Side-chain changes in a minibinder against ribonuclease VapC

The starting design was a 65-residue helical minibinder, modelled with its first two helices lying against ribonuclease VapC from an uncultured Phycisphaerae bacterium. Every structure and outcome here was computed, and none was measured.

Target sequence: MTGAPVAFLLDTNCWMEVIRGRPNAADVQALLAEVPAIRLALSDFSLHSVGVVMRRKGIVGQFSTFIADVGIGVAVDVVTLGTDDMRRVADACVAHGLDFDDAYQYVAAELHGLKLVSLDAGFDRTPNGRLTPAAALQAFRDEQSRQQKQQP

Starting design: NLFKIIFKYFKELVRKVYRKLLKNGFSKEVLELVEKSAELLKKNRKKESSKPEFAELAKKLEKYL

Structure prediction before any mutation:
Amino acid sequence: MTGAPVAFLLDTNCWMEVIRGRPNAADVQALLAEVPAIRLALSDFSLHSVGVVMRRKGIVGQFSTFIADVGIGVAVDVVTLGTDDMRRVADACVAHGLDFDDAYQYVAAELHGLKLVSLDAGFDRTPNGRLTPAAALQAFRDEQSRQQKQQP
Amino acid sequence: NLFKIIFKYFKELVRKVYRKLLKNGFSKEVLELVEKSAELLKKNRKKESSKPEFAELAKKLEKYL
């Protein structure tokens, strides 16, 4: 059984969980540590939001180190939406009852064939849903187990 | 400069092969090669000398385009 490797778009709230030291930070950190960086992505919106929050917290001097340590823009993909794709964002707002920020992440994940990783259960009402960080790590581990069985 | 050109080419190559894997599914060997190459890119974003490793891995990756 051969399928596409699982790959993830981490919603803004995953990054904020780590930066702000919130209760689910360990789950996100485990995902970032164990999953190869090539399988991970964030949107340009999420990256901008990290910068804004770091500035507010007086730690924006760490922004370049954060980018480097995670591998953003090199191994970890930065997803953007063009003008033609922004129509889809508006459609997702209407179709799924998402606010514009959430609809952006939803469309970014959908267009790039990524599983959305988010702490926002509001995505559960959408056709594509979301994985929590812990569920995303488990999905990766399940794939690794299946691929080990394939190897002669 | 030349390093930046080579780095950009290698990065784009790694990404292109990975997108093919996402679409079609490949053997574990190809996926591991892509993951190794991406980790090398991450380690060497700071203009350090890794040109021979990039060329070696690029040659392997080009087989899968």
């Amino acid at each position: 059984m051969t399928g596409a490797p699982v790959a993830f778009l981490l919603d803004t709230n995953c990054w904020m969980e780590v930066i702000r030291g919130r209760p689910n930070a360990a789950d996100v950190q485990a995902l970032l540590a164990e999953v190869p960086a090539i399988r991970l992505a964030l949107s340009d919106f999420s990256l901008h939001s990290v910068g804004v929050v770091m500035r507010r917290k007086g730690i924006v001097g760490q922004f370049s180190t954060f980018i480097a340590d995670v591998g953003i823009g090199v191994a970890v993909d930065v997803v953007t939406l063009g003008t033609d794709d922004m129509r889809r964002v508006a459609d997702a707002c209407v179709a799924h009852g998402l606010d514009f920020d959430d609809a952006y992440q939803y469309v970014a994940a959908e267009l790039h064939g990524l599983k959305l990783v988010s702490l926002d259960a509001g995505f559960d009402r959408t056709p594509n849903g979301r994985l929590t960080p812990a569920a995303a790590l488990q999905a990766f581990r399940d794939e690794q187990s299946r691929q080990q069985k394939q190897q002669p | 400069n030349l390093f930046k050109i080579i780095f950009k080419y290698f990065k784009e190559l790694v990404r292109k092969v990975y997108r093919k894997l996402l679409k079609n599914g490949f053997s574990k060997e190809v996926l591991e090669l892509v993951e190794k190459s991406a980790e090398l890119l991450k380690k060497n974003r700071k203009k350090e000398s890794s040109k021979p490793e990039f060329a070696e891995l690029a040659k392997k990756l080009e087989k899968y385009l």

On the binder's first helix, F7 and K11 rested on target V74, with K11 also hydrogen bonding to the backbone of target G73. Binder R15 lay against target D77 and hydrogen bonded to the target backbone at V74 and A75. Binder Y18 covered target I38 and R39, and binder L22 met target P5.

On the second helix, binder L31 also met target P5, while binder V34, E35 and A38 gathered around target I38. E35 formed a salt bridge with target R39, and binder E39 hydrogen bonded to the backbone of target A37. Further along, binder L41, K42 and R45 lay over the target loop around G71 and V74.

Each variant was built on the best design up to that point, called the working design, and compared with it. All changes were in the binder.

1. R15Y with E35W made the modelled interaction far weaker. R15 had bonded to the target backbone at V74 and A75, and E35 had paired with target R39. Both charged side chains became bulky aromatics, and the variant had no reliable placement on the target. Lost polar contacts and crowding were both plausible causes, but the two changes could not be separated. The starting design stayed as the working design.

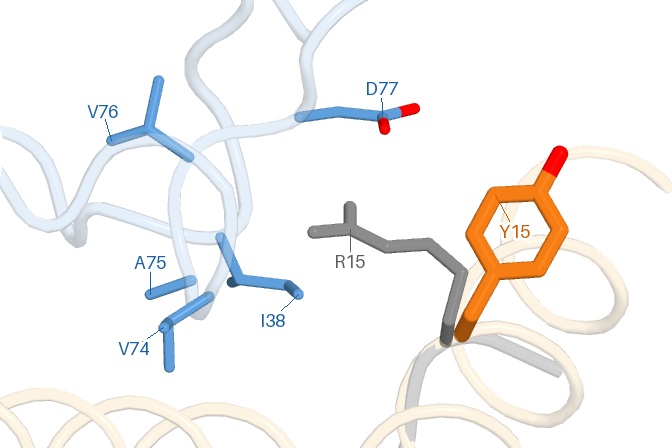
R15Y near target I38 and V74 to D77, with the variant overlaid on the earlier pose, the old side chain in gray, the new one in orange and target residues in blue. Throughout, dashed lines are the polar contacts of just the one model drawn; the discussion ignores those that don't recur across predictions.

2. E35I on its own was plainly disfavored by the calculation. The glutamate had done two jobs on the second helix, laying its carbon stem against target P36 and I38 and offering its charge to target R39. Isoleucine could supply a nonpolar surface but no charge. With no dependable pose to inspect, the missing salt bridge was only a likely explanation. E35 was retained.

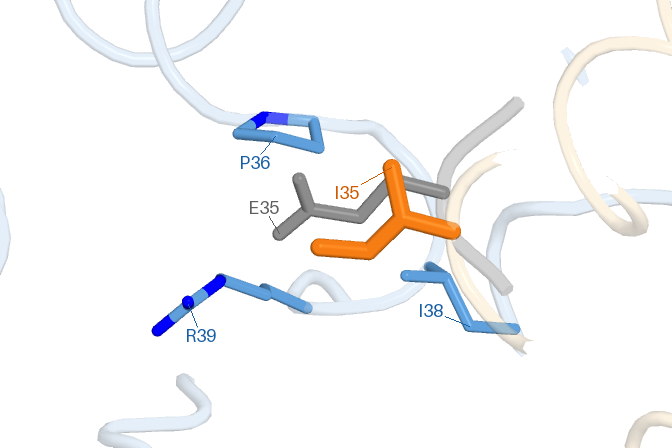
E35I beside target P36, I38 and R39.

3. With Y18F and L31I, the modelled interaction got stronger. Y18 had contacted target I38 and R39, and F18 kept those while also reaching target P5 and A7. Removing the hydroxyl probably suited the ring to this largely nonpolar patch. I31 only grazed target P5, R39 and Q147, whereas the leucine had sat firmly on P5. Elsewhere, binder R15 gained a salt bridge with target D77, and binder E35 lost contact with target I38. The contacts pointed toward F18, but neither change was tested alone. Both entered the working design.

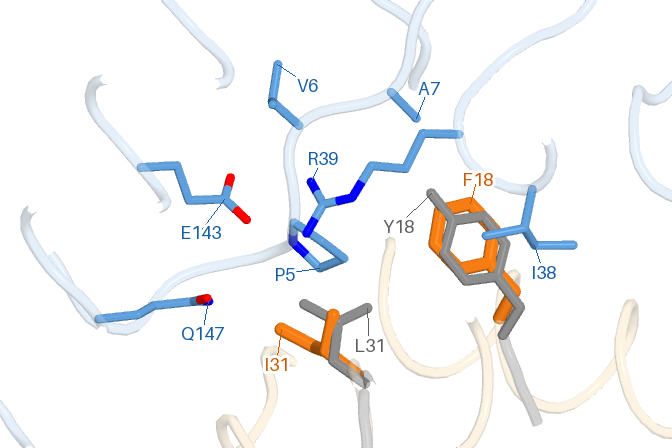
Y18F and L31I among target P5, A7, I38, R39 and Q147.

4. The calculation strongly disfavored F18H with L41M. Histidine put a smaller, polar ring where F18 had spanned target P5, A7, I38 and R39. On the second helix, methionine replaced a leucine that only brushed target V74. No convincing complex emerged. F18 had more contact to lose, though L41M could also have contributed, and neither change was kept.

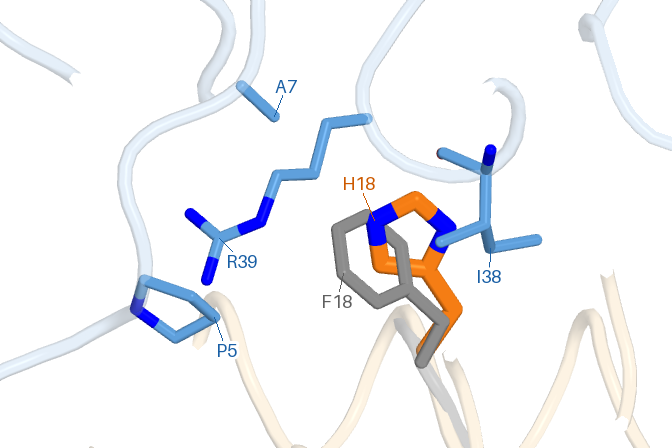
F18H overlaid on the earlier pose, near target P5, A7, I38 and R39.

5. G25S with A38K gave a much weaker modelled interaction. G25, in the loop between the first two helices, had lightly touched target T2, G3 and A4, and binder A38 had sat directly on target I38. The variant could not be placed with confidence. A long, charged lysine may not have fitted the alanine's space, and serine may have strained a turn that suited glycine. Both changes were dropped.

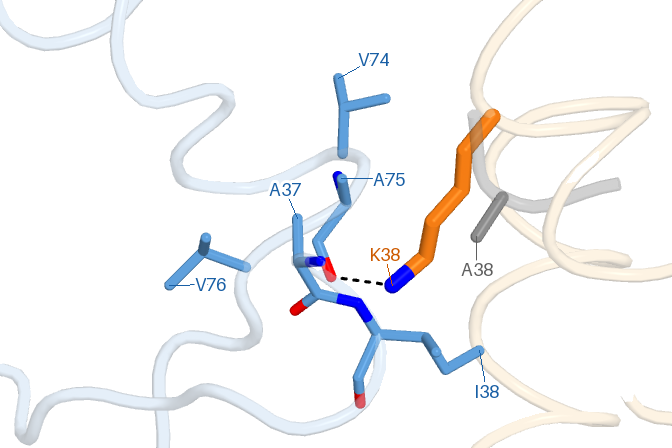
Binder A38K near target A37, I38 and V74 to V76.

6. F18Y with K28S was also heavily disfavored in the calculation, and was discarded. The first change restored the hydroxyl at the nonpolar patch by target P5 and A7. The second removed a lysine near the start of the second helix that had lain against target Q147 and Q151 and hydrogen bonded to Q151. The resulting pose was uncertain. Tyrosine had been accommodated in the starting design, so the hydroxyl alone seemed an incomplete explanation. The loss of K28, or tyrosine's fit alongside binder I31, may have mattered too.

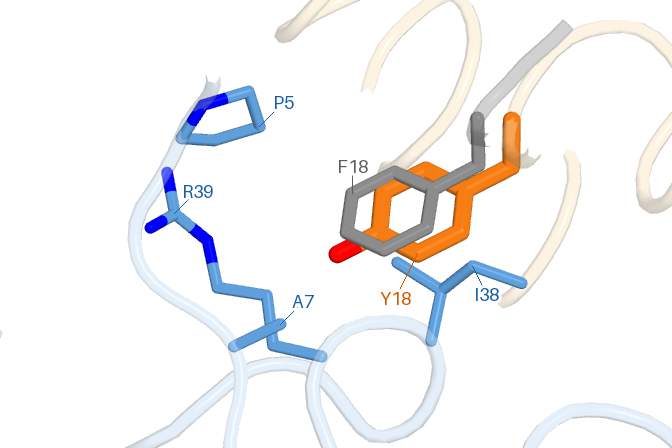
F18Y facing target P5, A7, I38 and R39.

7. After F18L and F26I, the modelled interaction was far weaker. Leucine kept position 18 nonpolar but lacked the broad, flat ring that had stretched from target P5 to R39. Isoleucine put a beta-branched side chain into the binder's loop, where F26 had just reached target T2 and G3. No trustworthy pose remained. Hydrophobicity alone may not have been enough at position 18, although the loop change clouded that reading. The working design kept both phenylalanines.

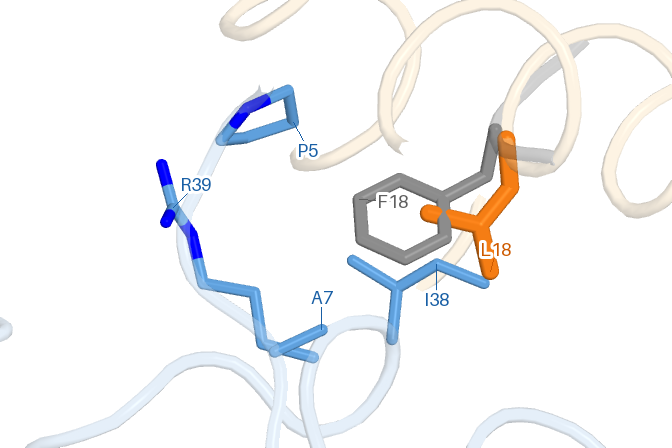
F18L superimposed on the earlier pose, with target P5, A7, I38 and R39.

8. E12K was favored by the calculation and joined the working design. Neither side chain at this first-helix position made steady contact with the target. Elsewhere, binder F26 gained contact with target E143, and binder I31 settled onto target P5 and R39, while binder R15 lost its hydrogen bond to the backbone of target V74. Direct contacts did not explain the result. The charge reversal might have helped at a distance, given acidic target residues such as D77.

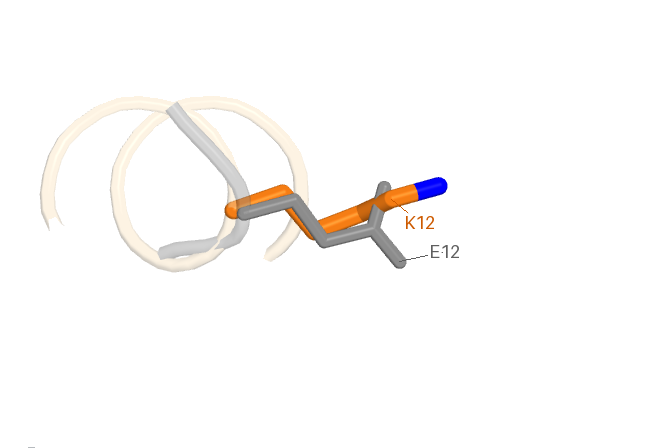
E12K, with no target residue close enough to be drawn.

9. R19K with S27P left the modelled interaction about the same. R19, on the first helix, had formed a salt bridge with target D77, which the lysine only just reached. In the loop, S27 had skimmed target M1, and proline skimmed M1 and T2. Binder K28 gained contact with target Q147, while binder L22 came off target P5 and binder F26 came off target G3 and A4. These shifts brought no net advantage, so neither change was adopted.

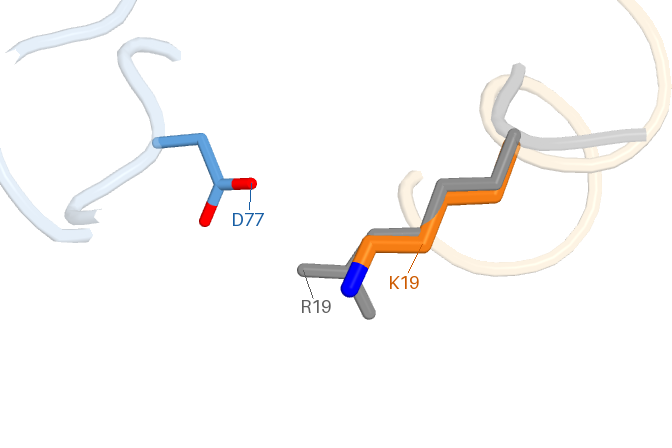
R19K opposite target D77.

10. R19K alone made no appreciable difference to the calculated outcome. This time the lysine preserved the salt bridge with target D77, although a separate one between binder K46 and target D69 disappeared. Either basic side chain apparently served at position 19, and the arginine stayed.

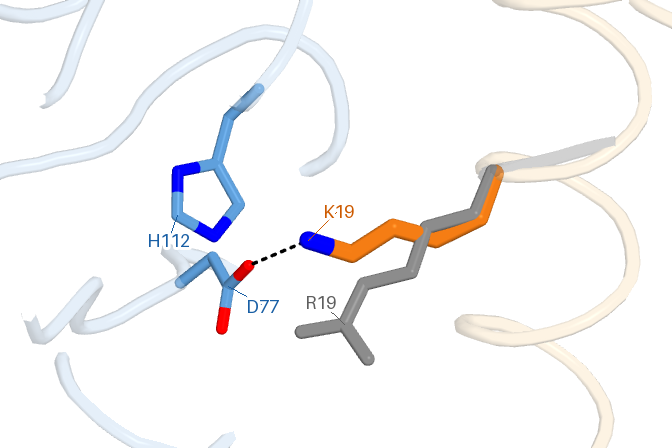
R19K with target D77 and H112.

11. L41V weakened the modelled interaction sharply. The valine actually made firmer contact with target V74 than the leucine had. Binder L22 also gained target A7, and binder K28 gained target Q147. However, binder K11 lost its hydrogen bond to the backbone of target G73, and binder F26 left target E143 and Q147. Valine is shorter and less suited to a helix, so it may have disturbed the binder's own packing. A closer local contact did not mean a better predicted complex, and L41 was kept.

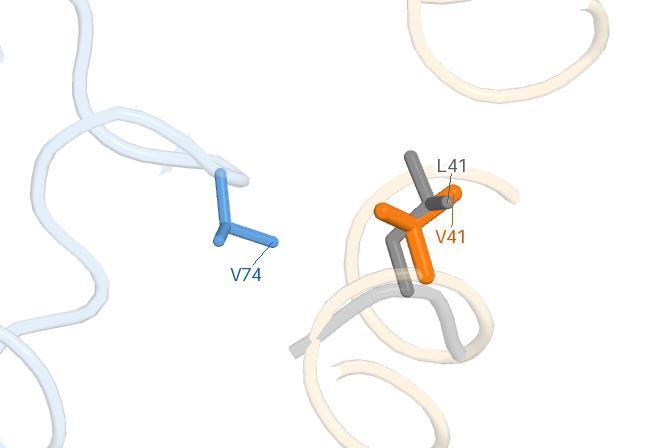
L41V next to target V74.

12. N1S was essentially neutral in the calculation. Neither asparagine nor serine at the binder's N terminus held any steady contact with the target, which fitted the lack of effect. The working design went on unchanged.

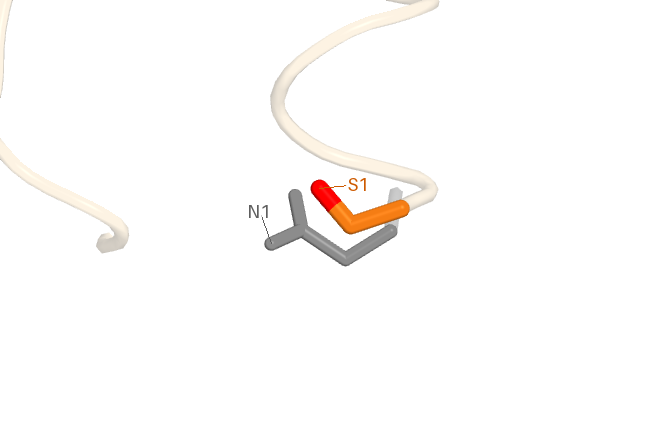
N1S, with no target residue near enough to show.

13. L21A with F26M strengthened the modelled interaction. Late in the first helix, alanine still touched target P5, as the leucine had. F26 had hydrogen bonded through its backbone to target T2 and lain across target G3, A4, P5, E143 and Q147. M26 gave up those contacts for a backbone-to-backbone hydrogen bond with target G3. Binder K28 gained target Q147 and binder E35 regained target I38, while binder I31 lost target R39. Less bulk may have let the target's N-terminal stretch settle better, but the credit could not be assigned to either change. Both were carried forward.

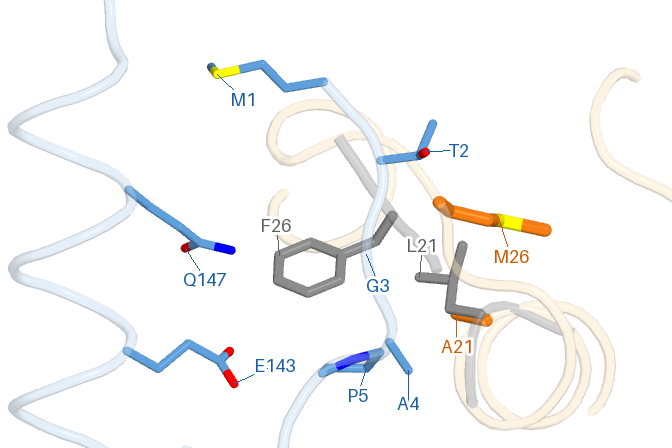
F26M and L21A beside target M1 to P5, E143 and Q147.

14. A38K, now by itself, was strongly disfavored by the calculation. The alanine's methyl group had rested on target I38, and with lysine there the binder found no well-defined position. This change was therefore sufficient for a large predicted loss without G25S. The site probably had too little room for a long side chain, and target R39 nearby could have repelled the charge. The alanine remained.

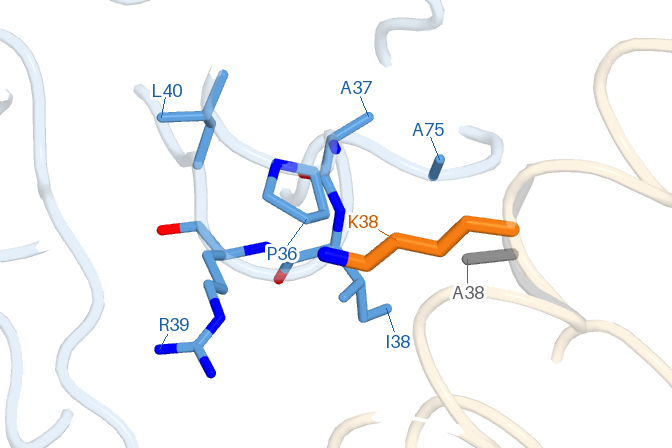
Binder A38K overlaid on the earlier pose, near target P36 to L40 and A75.

15. The modelled interaction fell steeply with A21V and S27V. A21 had touched target P5, and S27 had made glancing contact with target M1 and T2. No reliable pose was obtained. Size alone was a poor explanation, since the larger leucine had fitted at position 21 earlier. Valine's branching close to the backbone may have upset the helix, the loop or both. Neither change was taken up.

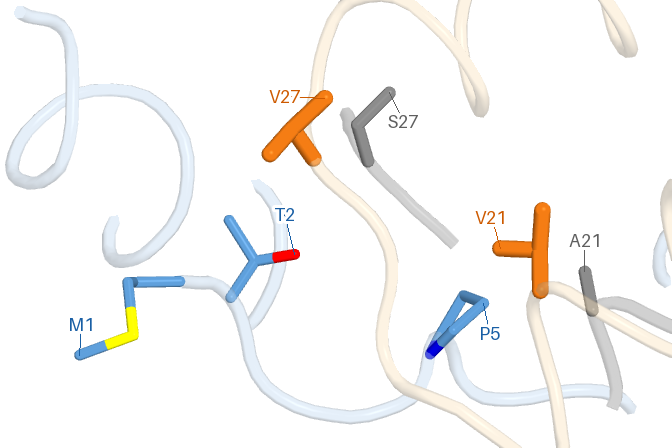
A21V and S27V near target M1, T2 and P5.

16. E35N with R45F produced a far weaker modelled interaction and was set aside. Asparagine was shorter than the glutamate that had contacted target P36 and I38, and it could not form the salt bridge with target R39. Phenylalanine replaced a second-helix arginine that only grazed target V74. The placement was again uncertain. The result agreed with the other replacements of E35 in suggesting that its charge mattered, though R45F may have shared the blame.

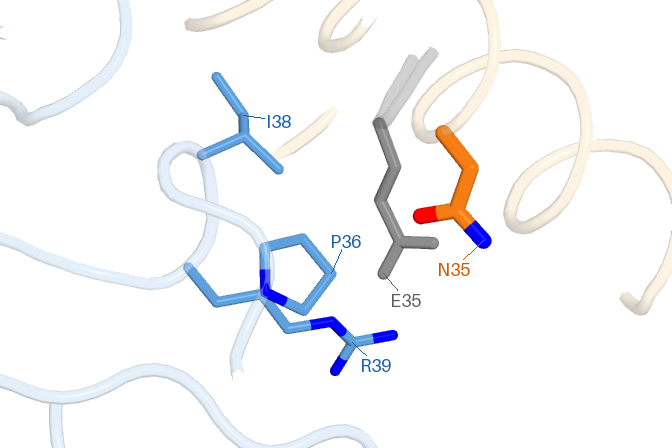
E35N alongside target P36, I38 and R39.

The best design overall came from variant 13 and carried E12K, Y18F, L21A, F26M and L31I. Its modelled interaction was far stronger than that of the starting design, and its interface was predicted with confidence.

Final design: NLFKIIFKYFKKLVRKVFRKALKNGMSKEVIELVEKSAELLKKNRKKESSKPEFAELAKKLEKYL

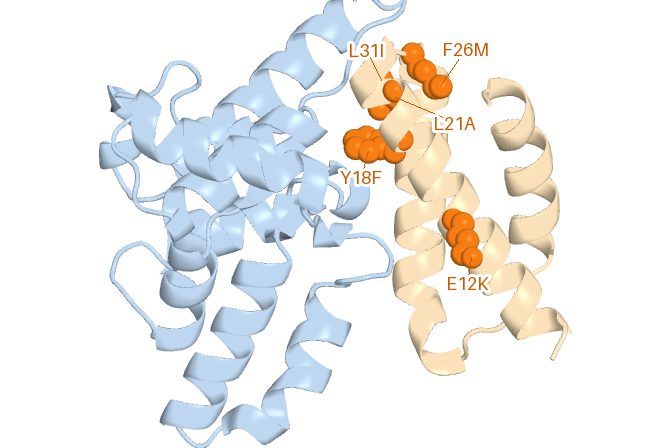
The whole final complex, with the target in pale blue, the binder in pale orange and side chains that differ from the start as orange spheres.

The predictions favored a binder that covered the patch formed by target P5, A7, I38 and R39 with a nonpolar aromatic ring, here F18. Binder A21, L22 and I31 added nonpolar contact around target P5. The clearest single-change evidence supported a small residue at binder position 38 against target I38, glutamate at 35 opposite target R39, leucine over valine at 41, and lysine over glutamate at 12.

Around that center, the favored design faced target D77 with basic side chains at binder positions 15 and 19, and either arginine or lysine served at 19. Binder K11, R15, E39 and K42 hydrogen bonded to the target backbone at G73, A75, A37 and V70, respectively. Binder M26 bonded through its backbone to target G3, and binder K28 lay against target Q147 and Q151, though these roles were not tested singly.

The calculations argued against removing the charge at binder position 35, putting lysine at 38, or shortening 41 to valine. With less certainty, because the changes came in pairs, they also argued against replacing F18 with a polar or aliphatic residue and against adding beta-branched residues in and near the loop between the first two helices.